User: The target is the cytochrome b5 heme-binding domain-containing protein from Lactobacillus.

Target sequence: MKEFTLKTLAEYNGEDGKPAYIAVKGKVYDVTKFFAHGAHHGIKAGQDLTEAMTGGAHPHGDDALAHMEPVGVLVDEK

Starting nanobody, numbered sequentially along the chain: QVQLQESGGGLVQAGGSLRLTCALSERDDGIMILGWFRQPPGKEREFVASLLTINDRTHYTDSVKGRFTISRDNAENTLYLQMNSLKTEDTAVYYCAALVLTTDRRPSLEYYWGQGTQVTVSS

Structure prediction before any mutation:
Amino acid sequence: MKEFTLKTLAEYNGEDGKPAYIAVKGKVYDVTKFFAHGAHHGIKAGQDLTEAMTGGAHPHGDDALAHMEPVGVLVDEK
Amino acid sequence: QVQLQESGGGLVQAGGSLRLTCALSERDDGIMILGWFRQPPGKEREFVASLLTINDRTHYTDSVKGRFTISRDNAENTLYLQMNSLKTEDTAVYYCAALVLTTDRRPSLEYYWGQGTQVTVSS
């Protein structure tokens, strides 16, 4: 499975025709089709969203991603 | 901001059926996943079923597979949960949920929740 760091993940920010990727609990997902072109220009993919997705009253919120295939794994910078 | 309102809960005998409905306040292109969660008495909220908005692929927790069907009607902006062959273990408050990728200055994935609808299955 392909390895991403936060730095390489940031390249997949959904701008200028680039794919949009996010990371949740160390897994990287392709969310390109969910980003509206131009309408979301000020907010970029290419980030780790684990806290946003699994915080608060829904610690298993990532179970809703179970039917998506990860495109890679998030790893620490060396 | 998406607002969600569930309906269709009630009391039903084991083996019976119910159809839950979730009305969404408006179409929101940022919604990635629509889903149903439930909170049984004295337990934490748990995942039941989800639907990817991009292609309508579905996923179910094992205990409801073959009995529950999640679906939606885009024209009516409505999410459904058809619950068949109900068991007493299905007794819970059922919540409709939307997972939204926000387009604000701070990117985030956020769940929006309805108020819940009670389903009680008697033996």

All structures and outcomes here come from computation, and none from experiment.

The first trial is I33V, in the binder's CDR1. The starting design has no reliable pose, so I33 has no assignable partners. Should I expect the edit to leave binding intact, or change it?

Model: Change it, for the worse, in the prediction. Valine keeps the branched, nonpolar character with one carbon fewer. The variant cannot be placed reliably either, which makes the comparison tentative. The starting design remains the parent, the design on which the next edit is made.

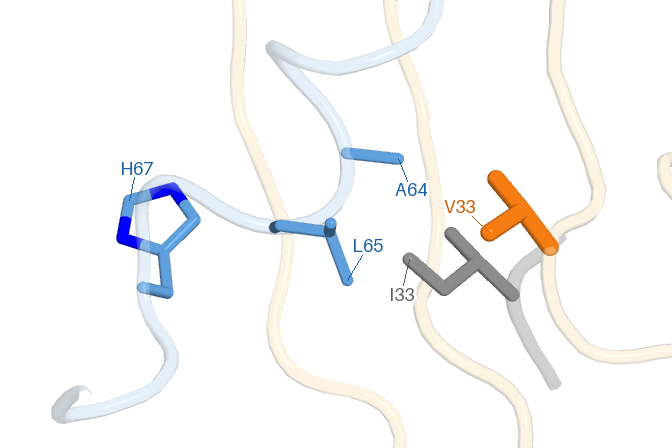
I33V near target A64, L65 and H67, with the old side chain gray, the new one orange and target residues blue. Each close-up shows one of several predicted models, with close polar atoms joined by dashes; the text follows the consensus of the predictions, so the two can differ.

User: Y111 is in CDR3, also without defined contacts. What's Y111S likely to do to binding?

Model: Likely diminish it, as modelled. Serine keeps a hydroxyl but gives up the aromatic ring and most of the reach. With no settled pose, no particular contact can be blamed. The parent stays.

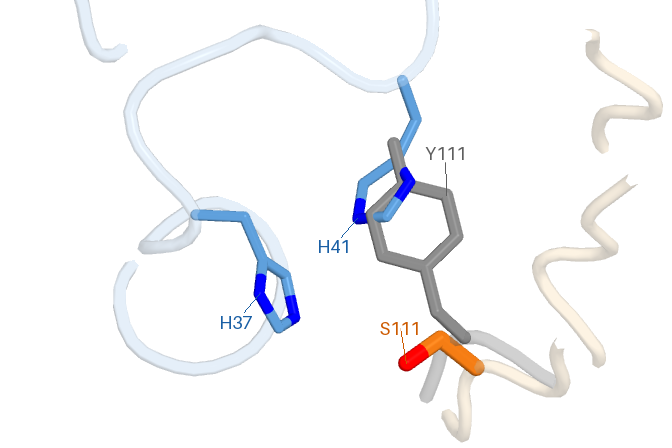
Y111S near target H37 and H41, with the old binder laid onto the new pose.

User: Following L109Y, at a CDR3 leucine whose partners are unknown, how does the binder compare with the parent?

Model: It is predicted to bind worse, and the edit is dropped. Tyrosine is bulkier and ends in a polar group, but the placement is too uncertain to say whether either matters.

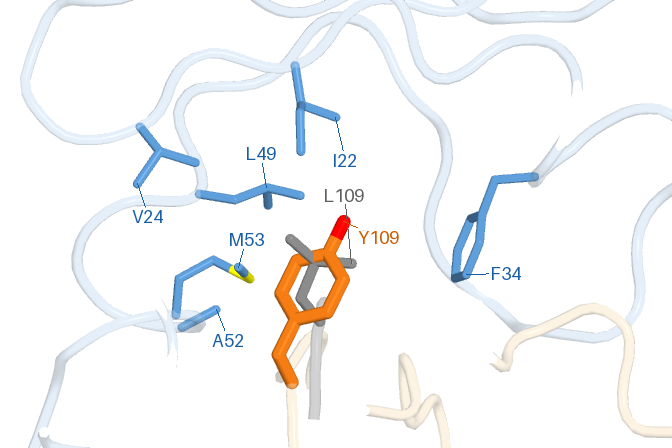
L109Y among target I22, V24, F34, L49, A52 and M53.

User: Should I expect Y111Q, at that same unplaced tyrosine, to preserve binding or change it?

Model: Change it, with a predicted decline. A flexible amide offers hydrogen bonds in place of the ring, yet no dependable pose emerges. Y111 stays.

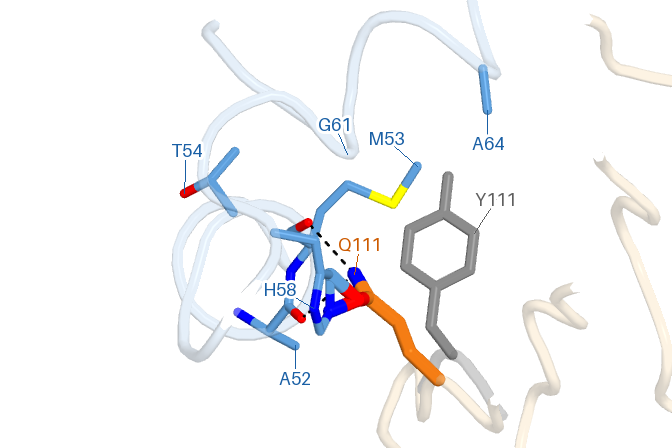
Y111Q near target A52, M53, T54, H58, G61 and A64.

User: Next come L52I in CDR2 and T102R in CDR3, neither at a residue with established contacts. What are they likely to do?

Model: They are predicted to weaken binding. One moves a branch closer to the backbone and the other adds a long, positive side chain. Their effects cannot be separated or traced to an interface, and neither is kept.

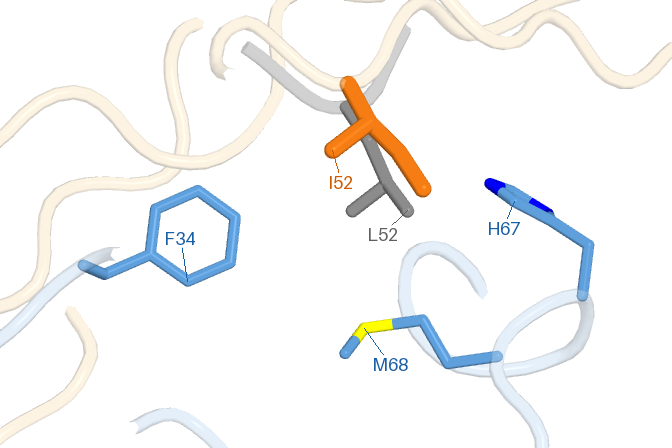
L52I beside target F34, H67 and M68.

User: L99, in CDR3, has no defined partner. Following L99E, how does the binder compare?

Model: Its predicted binding is worse than the parent's. Burying a carboxylate is generally costly, but the pose remains unresolved, so that is only a possible reason. Leucine stays.

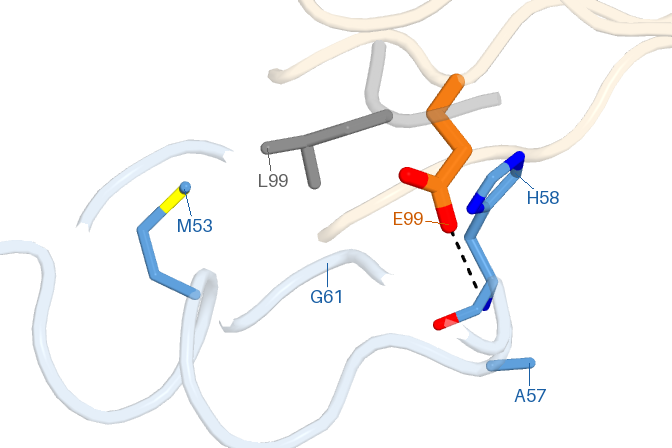
L99E near target M53, A57, H58 and G61.

User: Should I expect I54S in CDR2 with R105G in CDR3, both without assigned contacts, to leave binding intact?

Model: No, expect a change for the worse. The pair removes nonpolar surface and a positive charge, and glycine may loosen the loop. No trustworthy pose shows which matters, and both are discarded.

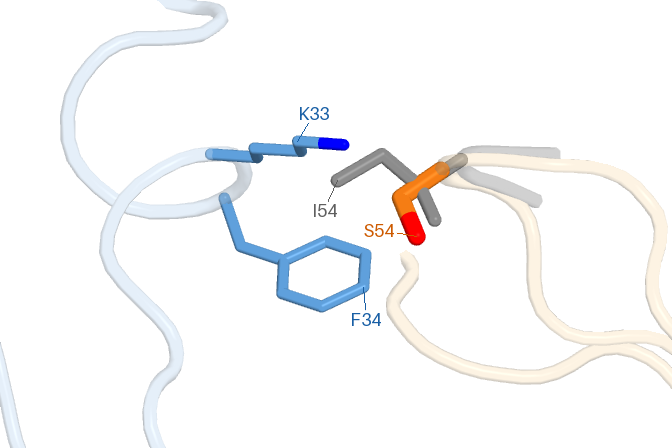
I54S beside target K33 and F34.

User: What are L52F and L109Y together likely to do? Neither leucine has been placed against the target.

Model: Likely diminish binding, by the prediction. The two added rings bring no convincing pose. L109Y also fares worse alone, so this says little about L52F itself. The parent is unchanged.

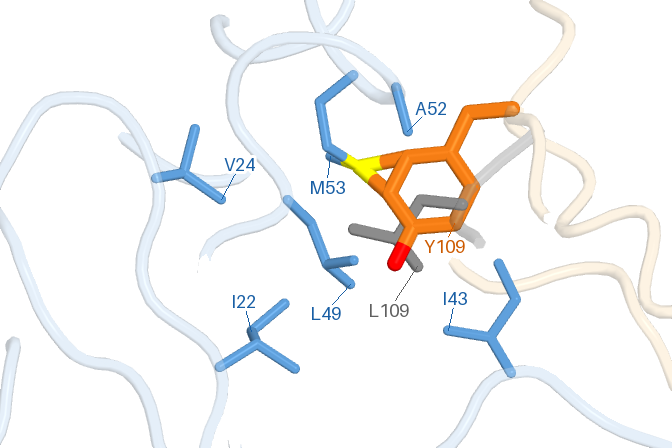
L109Y among target I22, V24, I43, L49, A52 and M53.

User: Following Y111T, with the tyrosine's partners still undefined, how does the binder compare?

Model: It is modelled as binding worse. Threonine is short and polar, like serine, and likewise leaves the complex unresolved. The edit is not carried forward.

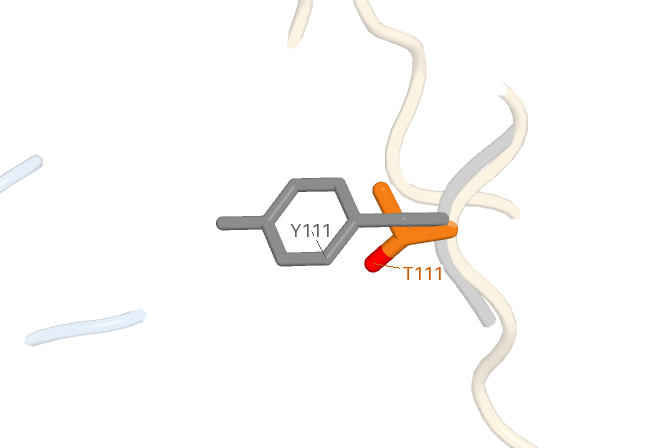
Y111T with the old binder laid onto the new pose and no target residue close enough to draw.

User: T58H in CDR2 comes with Y111N, again with no contacts to go on. Should I expect binding to hold or change?

Model: Expect it to fall, so neither is kept. Every small or polar replacement of Y111 so far trails the parent, though all lack reliable poses and here the added histidine could contribute.

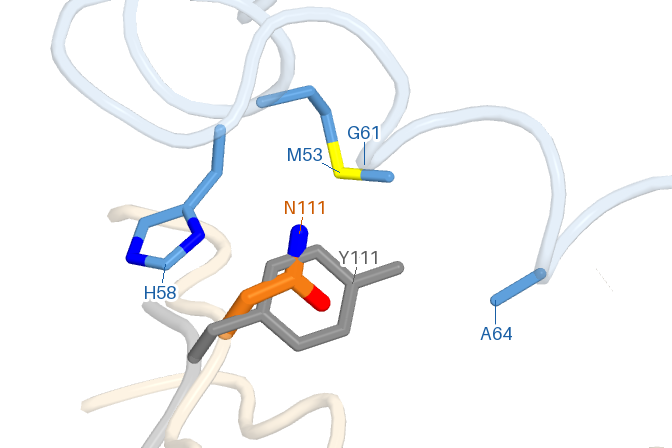
Y111N near target M53, H58, G61 and A64.

User: What's the likely effect of T53W in CDR2 with L109T in CDR3, two residues without known partners?

Model: The predicted effect is weaker binding. One loop gains a large ring while the other trades leucine for something smaller and more polar. The uncertain placement explains nothing further, and the parent stands.

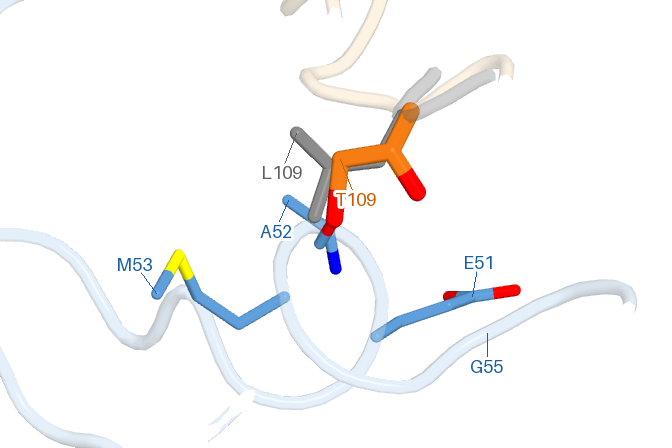
L109T near target E51, A52, M53 and G55, with the old binder laid onto the new pose.

User: S50, at the start of CDR2, has no assigned contact. Following S50N, how does the binder compare?

Model: It is predicted to bind worse. The amide needs more room than the hydroxyl, but there is still no firm pose in which to judge the fit. Serine stays.

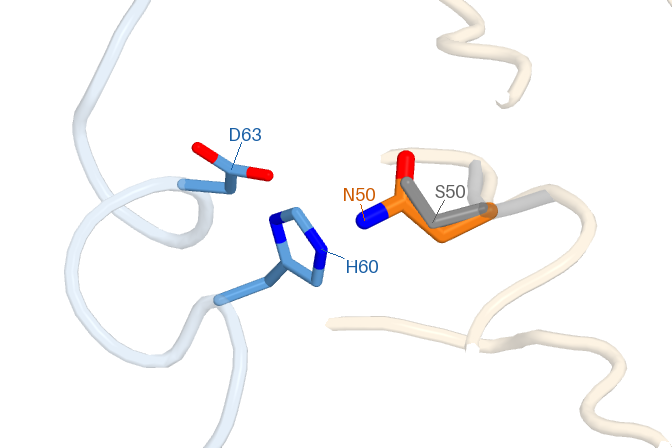
S50N near target H60 and D63, with the old binder laid onto the new pose.

User: P107, in CDR3, has no assigned contact either. Should I expect P107L to leave binding intact, or change it?

Model: Change it, greatly for the better, in the prediction. A credible pose appears, with L107 resting against target F35, A45, Q47 and L49. Leucine probably reaches into this largely nonpolar patch better than proline's compact ring, and releasing proline's backbone constraint may help the loop settle. This design becomes the parent.

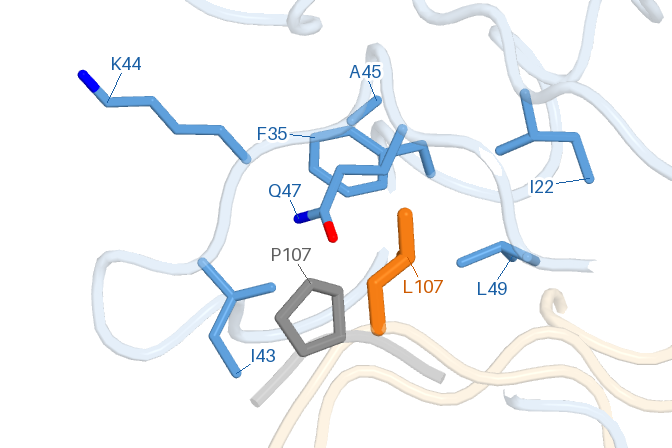
P107L among target I22, F35, I43, K44, A45, Q47 and L49.

User: Now D104T and Y111M, both in CDR3. D104 only grazes target H41 and I43. Y111 makes a backbone-to-backbone hydrogen bond with target T54 and another hydrogen bond to target D63. What is the pair likely to do?

Model: Likely enhance binding, as computed. T104 still only brushes the same residues. M111 keeps the backbone bond to T54, loses the bond to D63 and lies against target H60. The binder's framework joins in too: F37 gains contact with target H60 and D63, and R45 with H60.

Methionine, flexible and nonpolar, may let the framework close in while supplying packing surface that the earlier polar replacements lack. Those were tried on a different parent, however, and removing the charge at 104 could also help, so neither edit gets sole credit. Both enter the new parent.

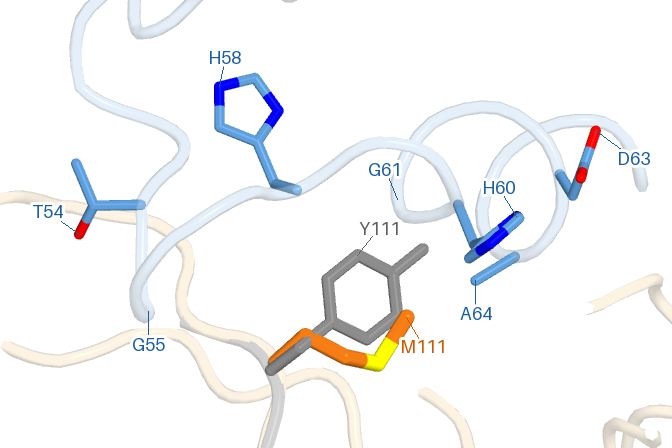
Y111M near target T54, G55, H58, H60, G61, D63 and A64.

User: D29 in CDR1 sits against target H37, and S108 in CDR3 against target A52. Following D29I and S108L, how does the binder compare with the parent?

Model: It is predicted to bind far worse. I29 touches target H41 instead, and L108 finds no consistent partner. Elsewhere, binder F37 loses target D63, binder L101 loses target F34, and binder E110 loses target T54. These scattered losses suggest that the binder shifts, perhaps because leucine is too large for the serine's place or because the aspartate helps position CDR1. The trial cannot distinguish the two, and both edits are dropped.

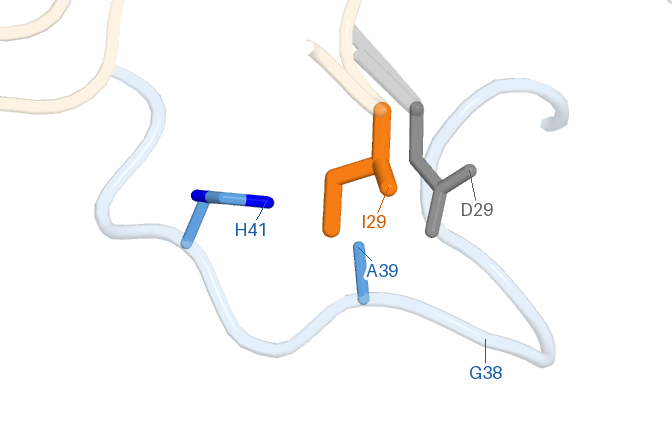
D29I near target G38, A39 and H41, with the old binder laid onto the new pose.

User: In CDR1, M32 contacts target V31, F34 and M68, while I33 contacts target A64 and L65. Should I expect M32Q with I33A to preserve binding or change it?

Model: Expect a large change for the worse, with no reliable pose left. Glutamine brings a polar amide to a hydrophobic patch, and alanine removes most of isoleucine's reach. Either could undo the packing. The earlier decline with I33V fits a need for bulk at 33, though only tentatively. The parent stays.

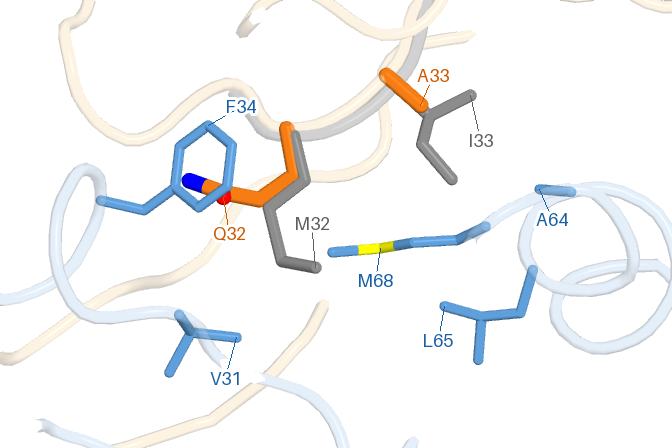
M32Q and I33A near target V31, F34, A64, L65 and M68, with the variant laid onto the earlier design's pose.

User: L107 lies against target F35, A45, Q47 and L49. What's L107E likely to do to binding?

Model: It is expected to diminish it sharply. The binder can no longer be placed with confidence. Glutamate, like leucine, lifts proline's backbone constraint, so that freedom alone seems insufficient. The site probably needs a projecting nonpolar side chain and penalizes a buried charge. L107 is retained.

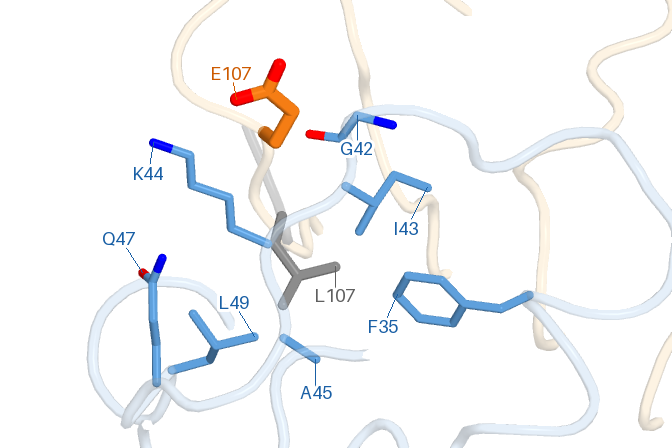
L107E among target F35, G42, I43, K44, A45, Q47 and L49.

User: L52 in CDR2 touches target M68. L109 in CDR3 nestles against target I22, L49 and M53, and its backbone hydrogen-bonds to that of target T54. Following L52S and L109K, how does the binder compare?

Model: Its predicted binding is far worse, and the pose becomes unreliable. Serine probably cannot replace leucine's packing against methionine, while lysine brings a charge to a hydrophobic cluster. Either may be responsible. Earlier variants with I or F at 52, or Y or T at 109, also trail their parent, so shape may count too, though that evidence is weak. Neither edit is kept.

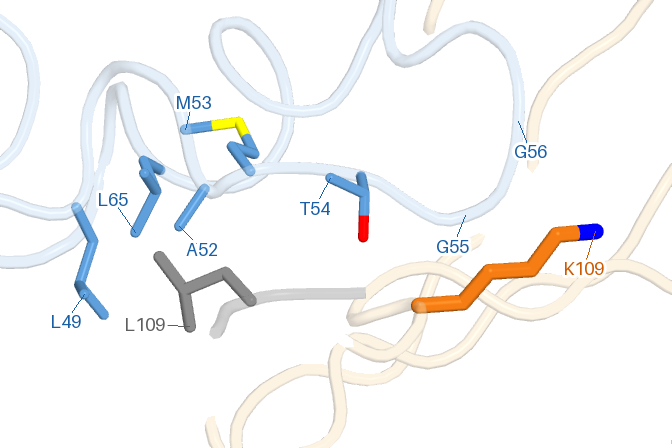
L109K near target L49, A52, M53, T54, G55, G56 and L65, with the variant laid onto the earlier design's pose.

User: Which design is best overall, and what does this target want from a binder?

Model: The best carries P107L, D104T and Y111M. It is predicted to bind far better than the start, with moderate confidence in its interface.

Its sequence is: QVQLQESGGGLVQAGGSLRLTCALSERDDGIMILGWFRQPPGKEREFVASLLTINDRTHYTDSVKGRFTISRDNAENTLYLQMNSLKTEDTAVYYCAALVLTTTRRLSLEMYWGQGTQVTVSS

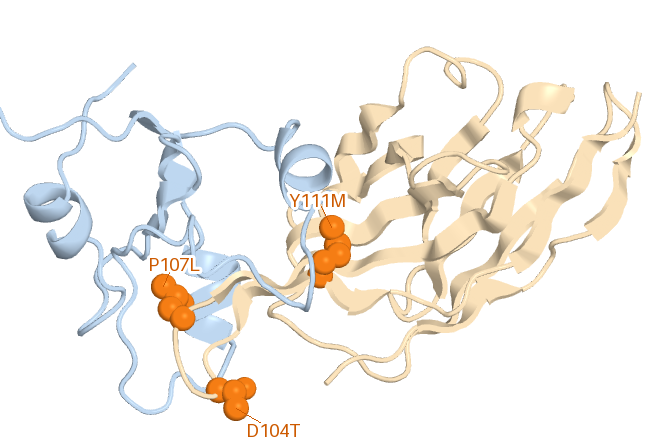
The whole final complex, with the target pale blue, the binder pale orange and side chains that differ from the start as orange spheres.

The predictions favor nonpolar side chains across the target's hydrophobic surface. The clearest case is leucine at binder position 107, against target F35, A45 and L49. Binder L109 covers target I22, L49 and M53; binder M32, L52 and L101 surround target V31, F34 and M68; and binder I33 and L99 meet target L65. Support for those other positions comes from contacts, paired edits or uncertain poses.

They also favor the backbone hydrogen bonds from binder 109 and 111 to target T54, and methionine at 111, tested alongside T104, which joins framework F37, R45 and W113 around target H60. At the polar edges, the model keeps binder D29 against target H37, a small serine at 108 against target A52, and binder T103 hydrogen-bonded to the backbone of target A39.

What they disfavor is proline or glutamate at 107, polar or smaller replacements at the paired positions 32 and 33 or 52 and 109, and hydrophobic bulk added at 29 and 108 together. Nonpolar surface appears to help where the target offers a matching patch and room to receive it.